Interviewer: The target is a phage tail protein from Rhodospirillales, possibly a single domain of it: MAKPIGGTCYFKVDGVQLELASDDVTIDIQATEKKGVVAGYYTESDCIPSIEGEFVVPRSFPMQKILRMDNGTITVELKSGLTASLSGAYLADRAPVEGGKGTIKMKFEGTRGEWL

The starting binder is a nanobody: QVQLQESGGGLVMTGGSLRLSCAVSGRTGSIAQVAWFRQAPGKEREFVSGMNWLDGNTYSADSVKDRFTISRDKTKNTVYLQMNSLKPEDTAVYYCAATFRFVLRWDKLLPRVDYWGQGTQVTVSS

The predicted pose of the binder on its target:
């Protein structure tokens, strides 16, 4: 039995739990930078909040719901109970589904990310 | 930006103990994870022990999990690595690391580290 590194989590899209193919999950919901440019002015380099992972794609996988989602809510609950929330969520990028693996890599972006 | 400064390294005998400190300063409210890494001469930098900043949950590599403990003092913004039962193979430069992103797997953290300290040498003699 493979020993987990770091922990496990529950990954939900609009309340529907997805099965992770691995625990290679990255949550990037707090990155906003401000940079000075010239004498009293600055630019803001916004990082779009995102959550990404790799998922098992069973027959019941809600592919069309995810593809059409444009204002969803994604939650990732850690083993400790600490939960990340991504609002205004949409699928920003995905890998093709590989027939031999039955998994898909997906990156979700949203308008607001927060830890609950 | 975040600055990390390690201290507490030095020479210690096999079986001894040492506590490393990492002073964390700057924009610390954005930190998601903090970890200790080490690098022996001629070897790759490797994960030692880490802490999720928000909930305090910790994880240590199998090679040190019974001997090394990561902890913190929130009032001083200082992270510690308590190293017990030291062995010559623990000889390395120890680095404090921090990231803004939460990376669930500790073995995937290295390429995602945003800030590194300068390192502190730990030498364990026979």
């Amino acid at each position: 039995m493979a020993k987990p590194i770091g922990g496990t989590c529950y990954f939900k899209v609009d309340g529907v739990q997805l099965e992770l193919a691995s625990d290679d999950v990255t949550i990037d919901i707090q990155a906003t930078e401000k940079k000075g440019v010239v004498a009293g002015y600055y630019t803001e380099s916004d990082c779009i909040p995102s959550i990404e992972g790799e998922f098992v794609v069973p027959r019941s996988f809600p592919m069309q719901k995810i593809l059409r989602m444009d204002n969803g809510t994604i939650t990732v609950e850690l083993k400790s109970g600490l939960t990340a929330s991504l609002s205004g969520a949409y699928l920003a990028d995905r890998a093709p589904v590989e027939g031999g693996k039955g998994t898909i890599k997906m990156k979700f972006e949203g308008t607001r990310g927060e830890w609950l | 930006q975040v600055q990390l400064q390690e201290s507490g390294g030095g020479l210690v005998m096999t079986g001894g103990s040492l506590r490393l400190s990492c002073a964390v300063s700057g924009r610390t409210g954005s930190i998601a994870q903090v970890a200790w890494f080490r690098q022996a001469p001629g070897k790759e930098r490797e994960f030692v022990s880490g802490m999720n900043w928000l909930d305090g949950n910790t994880y240590s590599a199998d090679s040190v999990k019974d001997r090394f403990t990561i902890s913190r003092d929130k009032t001083k913004n200082t992270v510690y690595l308590q190293m017990n039962s030291l062995k010559p193979e623990d000889t390395a430069v120890y680095y404090c690391a921090a990231t803004f992103r939460f990376v669930l797997r500790w073995d995937k953290l290295l390429p995602r580290v945003d800030y590194w300290g300068q390192g502190t040498q730990v030498t364990v003699s026979s």

Which part of the target are we discussing?

Designer: A patch of strands and loops. It includes the target's stretch from Asp23 to Asp28, where acidic and hydrophobic side chains mix, along with Leu78, Ser80, Leu82 and Trp115. Numbering is sequential along each chain, not by an antibody scheme, and every substitution is in the nanobody. All structures and binding outcomes here are computed estimates, and none has been measured.

Interviewer: The starting design is the current lead, but it has no reliable pose, so its residues have no assignable contacts. Is a variant with Leu104Ala and Arg105Ser, both in CDR3, predicted to bind at least as well?

Designer: No, it is predicted to fall short. Both side chains shrink, but the pose stays uncertain and neither can be singled out.

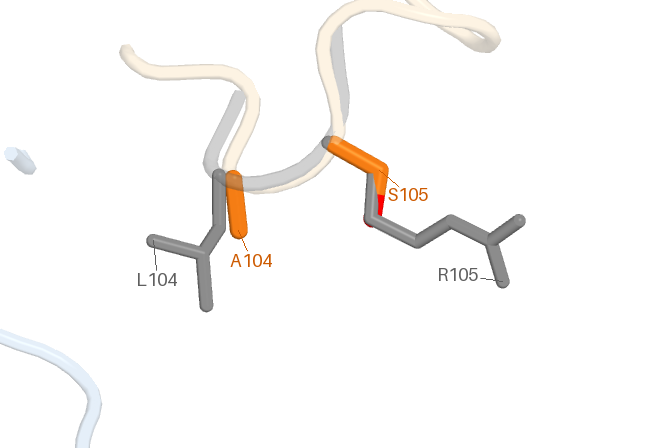
Leu104Ala and Arg105Ser, with the old binder laid onto the new pose and no target residue near enough to draw; close-ups show old side chains in gray, new ones in orange and target residues in blue. These views use one predicted model apiece and draw its polar contacts as dashes; the description keeps to bonds found in a majority of the models.

Interviewer: Does Arg101Trp, also in CDR3, gain or lose affinity?

Designer: It loses predicted affinity. A positive charge gives way to a bulky ring, though there are no dependable contacts to explain the loss.

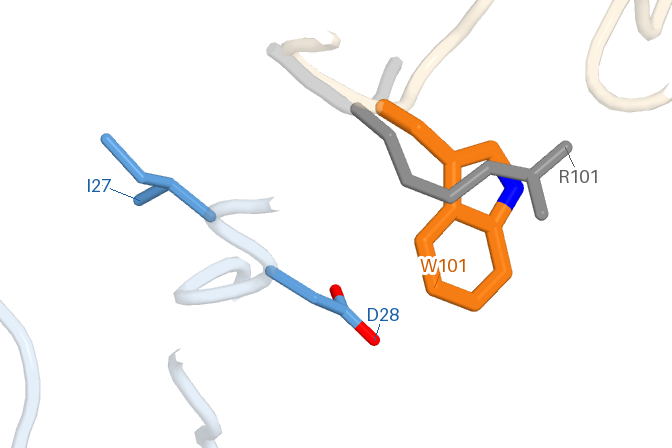
Arg101Trp with target Ile27 and Asp28.

Interviewer: Do Leu104Gln and Arg105Asn together improve recognition?

Designer: No, modelled recognition worsens. Both positions now carry neutral amides, and the binder still finds no settled placement.

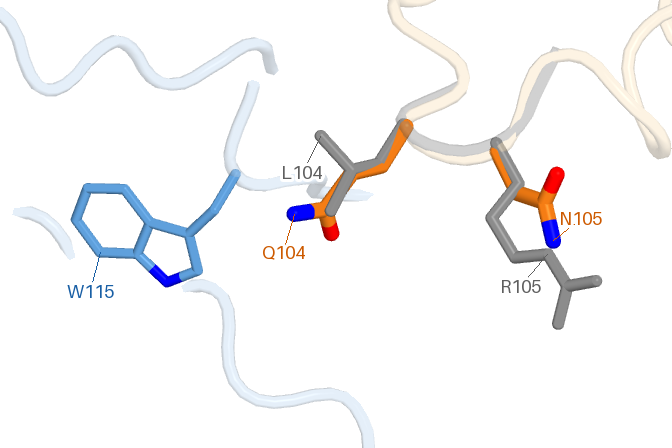
Leu104Gln and Arg105Asn near target Trp115, with the old binder laid onto the new pose.

Interviewer: Tell me plainly whether Arg101Leu helps or harms.

Designer: It is expected to harm binding. Like tryptophan, leucine removes the charge, which may matter here, but the pose is too doubtful to confirm that.

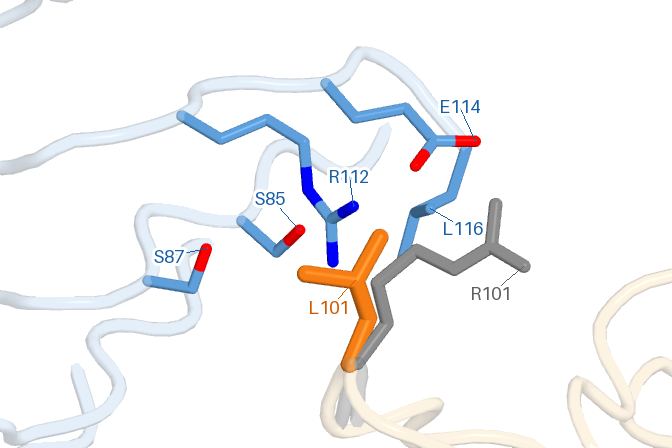
Arg101Leu with target Ser85, Ser87, Arg112, Glu114 and Leu116, the old binder laid onto the new pose.

Interviewer: Does Leu54Val in CDR2, paired with Arg105Tyr, retain, exceed or fall short of the current lead's binding?

Designer: It falls short in the prediction. No trustworthy pose emerges, and either substitution could be responsible.

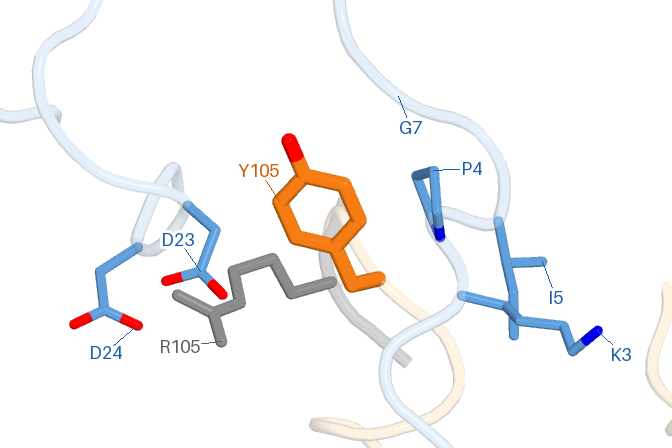
Arg105Tyr with target Lys3, Pro4, Ile5, Gly7, Asp23 and Asp24.

Interviewer: Is Leu54Ala alone a stronger or weaker binder?

Designer: Weaker, as computed. Losing hydrophobic surface is a plausible cause, though the placement remains unresolved.

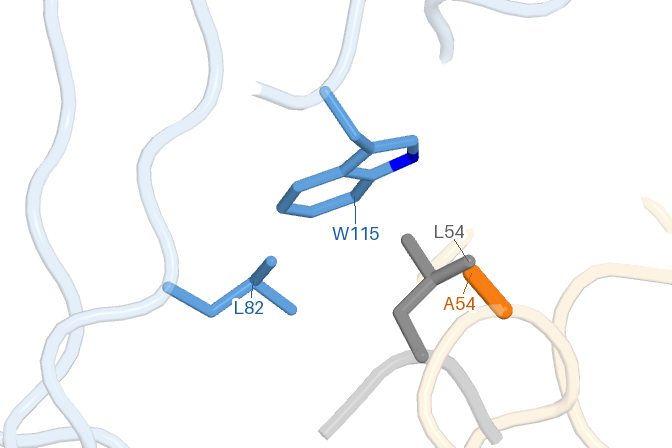
Leu54Ala with target Leu82 and Trp115.

Interviewer: Does Asp55Tyr, next door in CDR2, at least match the current lead?

Designer: No, its predicted binding is poorer. A small acid becomes a large aromatic, and without a credible pose I can't say why that hurts.

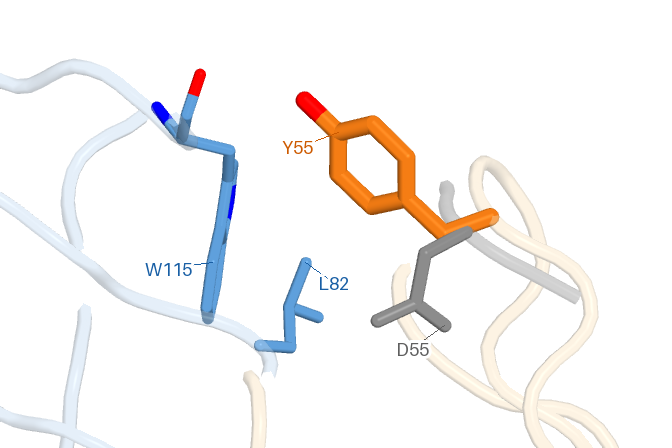
Asp55Tyr with target Leu82 and Trp115, the old binder laid onto the new pose.

Interviewer: Take Arg105Asn by itself, again with no known contacts for the arginine. Is affinity gained or lost?

Designer: It gains predicted affinity and becomes the current lead, now with a defined pose. Asn105 rests against target Asp23, making a backbone-to-backbone hydrogen bond and a further hydrogen bond to it. A short amide probably suits close pairing with this loop. Since the same substitution fared worse alongside Leu104Gln, the binder's Leu104 seems worth keeping.

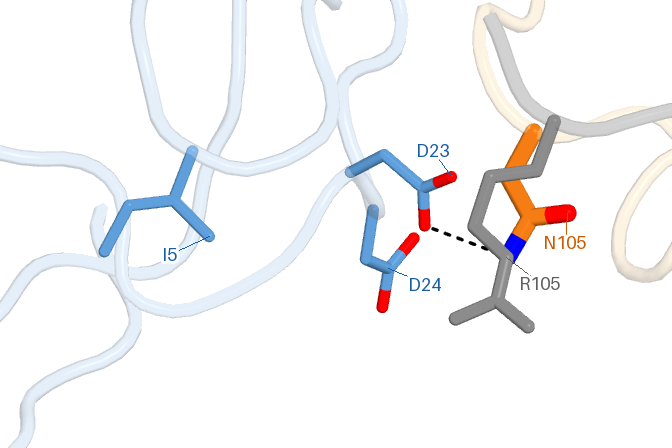
Arg105Asn with target Ile5, Asp23 and Asp24.

Interviewer: In this lead, CDR3's Phe102 shares a backbone hydrogen bond with target Ile27 and packs against Ile27, Leu78 and Trp115. Does Phe102Ser improve recognition?

Designer: No, predicted recognition is far worse, and the defined pose is lost. Serine could still offer the backbone bond, so the likely cause is that it cannot cover those hydrophobic side chains.

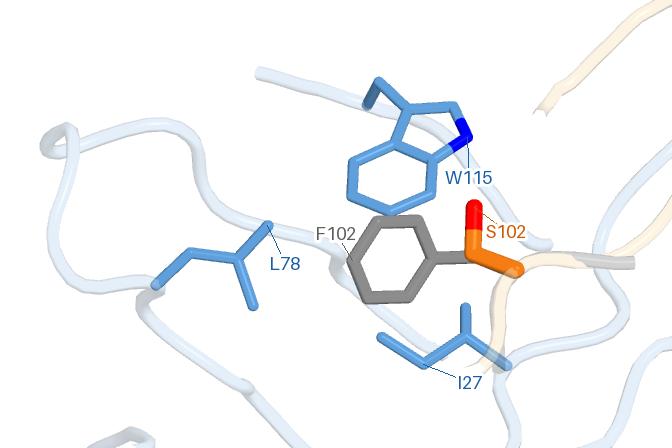
Phe102Ser laid onto the earlier design's pose, with target Ile27, Leu78 and Trp115.

Interviewer: Phe100, also in CDR3, leans on target Gln30, and Asn105 bonds to Asp23. Do Phe100Ser and Asn105Leu together help or harm?

Designer: They do great harm to modelled binding, and the pose becomes unreliable. Serine offers little packing surface, and leucine's side chain cannot hydrogen bond. Either loss, or both, could explain it.

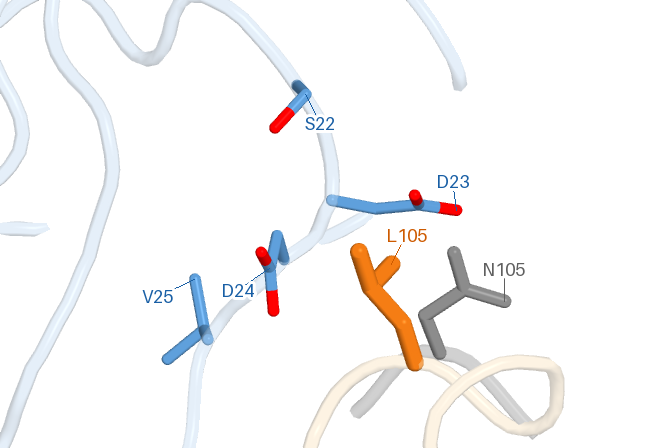
Asn105Leu laid onto the earlier design's pose, with target Ser22, Asp23, Asp24 and Val25.

Interviewer: Arg101 lies against target Asp28, and Phe102 against Ile27, Leu78 and Trp115. How does Arg101Lys with Phe102Met compare with the current lead?

Designer: It exceeds it in predicted binding, so both substitutions carry forward. Lys101 touches target Thr26 as well as Asp28. Met102 keeps the backbone bond and the packing with Ile27 and Trp115 but leaves Leu78, which the binder's Leu104 picks up while letting go of Asp23. Preserving charge and hydrophobicity in slimmer side chains may let the loop settle better, though neither substitution can claim the credit alone.

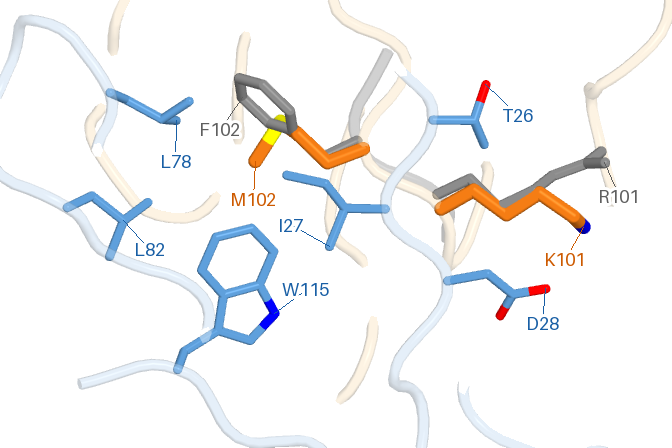
Arg101Lys and Phe102Met with target Thr26, Ile27, Asp28, Leu78, Leu82 and Trp115.

Interviewer: Asp55 contacts and hydrogen bonds to target Ser80, while Phe100 still meets Gln30. Is Asp55Ile with Phe100Trp stronger or weaker?

Designer: Weaker, by prediction. Ile55 touches target Ser80 and Leu82 but loses the hydrogen bond. Trp100 bonds to target Asp28 and packs against Gln30 and Glu33. The new contacts may not repay the lost Ser80 bond, or tryptophan may be too bulky; the pair doesn't separate these possibilities.

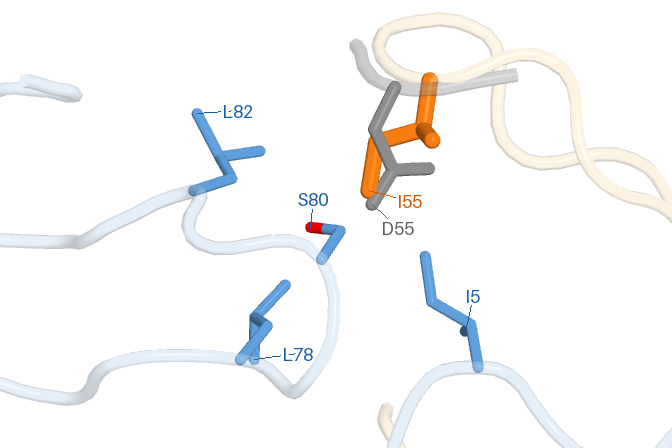
Asp55Ile with target Ile5, Leu78, Ser80 and Leu82.

Interviewer: Does Phe100Leu alone, at that same Gln30 contact, bind at least as well as the current lead?

Designer: Yes, it roughly matches it in the model, and the lead keeps its phenylalanine. Leu100 also rests on Gln30, suggesting that this contact doesn't need an aromatic ring.

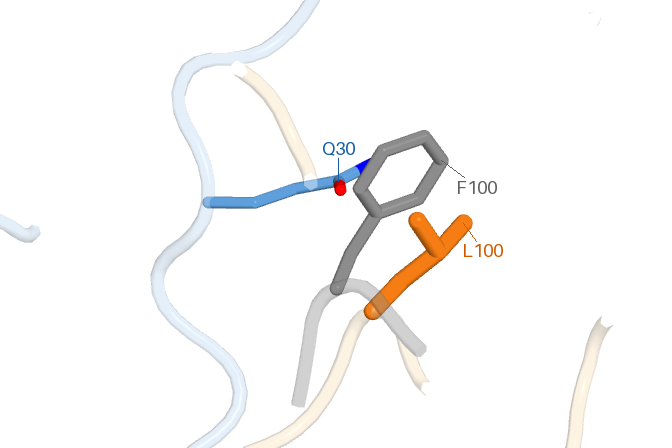
Phe100Leu with target Gln30.

Interviewer: Leu54 sits against target Leu82 and Trp115. Does Leu54Tyr gain or lose affinity?

Designer: It loses computed affinity. Tyr54 only grazes Leu82 and no longer meets Trp115. Alanine also fared worse here, in the starting design, so leucine's size and shape probably suit this hydrophobic spot.

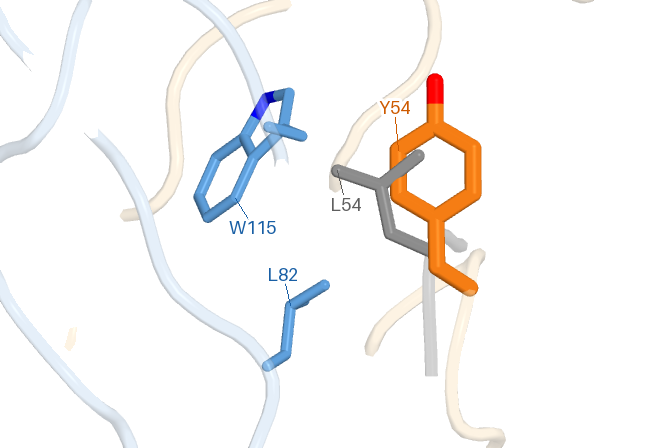
Leu54Tyr with target Leu82 and Trp115.

Interviewer: Arg112 in CDR3 packs against and hydrogen bonds to target Thr26, and forms a salt bridge with target Glu52. Does Arg112Phe improve recognition?

Designer: Yes, predicted recognition improves, making this the current lead. Phe112 gives up both polar interactions and just brushes Thr26, so its own contacts don't explain the gain. The binder's Asn105 acquires a hydrogen bond to target Asp24, hinting at an indirect effect on how the loop sits.

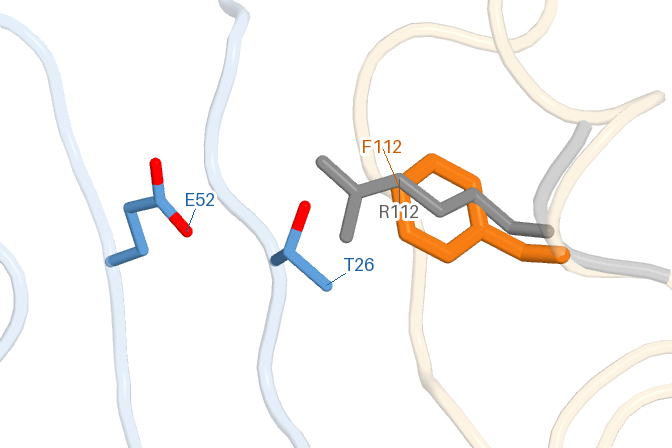
Arg112Phe with target Thr26 and Glu52.

Interviewer: Which design is best overall?

Designer: That one, carrying Arg101Lys, Phe102Met, Arg105Asn and Arg112Phe. It is predicted to bind far better than the start, though its modelled interface is only moderately certain.

Its sequence is: QVQLQESGGGLVMTGGSLRLSCAVSGRTGSIAQVAWFRQAPGKEREFVSGMNWLDGNTYSADSVKDRFTISRDKTKNTVYLQMNSLKPEDTAVYYCAATFKMVLNWDKLLPFVDYWGQGTQVTVSS

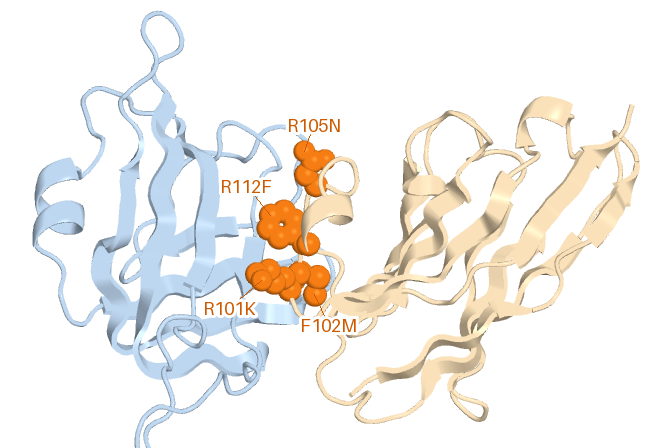
The whole final complex, with the target pale blue, the binder pale orange and side chains that differ from the start as orange spheres.

Interviewer: So what does this target want from a binder?

Designer: The predictions favor a CDR3 that runs along the target's backbone, with Met102, Leu104 and Asn105 hydrogen bonding to Ile27, Val25 and Asp23 respectively. They favor sizeable hydrophobic side chains at binder positions 54, 102 and 104, together covering target Cys9, Val25, Ile27, Leu78, Leu82 and Trp115.

Around that core, the model pairs polar groups. The binder's Lys101 and Lys108 form salt bridges with target Asp28 and Asp24, while its Asn105 and Asp55 hydrogen bond to Asp24 and Ser80. Binder position 100 accepts phenylalanine or leucine, and 112 does better with phenylalanine than arginine, despite the lost salt bridge.

The predictions argue against small or polar residues at 102 and 104, alanine or tyrosine at 54, and removing the charge at 101. Less certainly, they discourage large hydrophobic replacements for the binder's Asp55 and Asn105.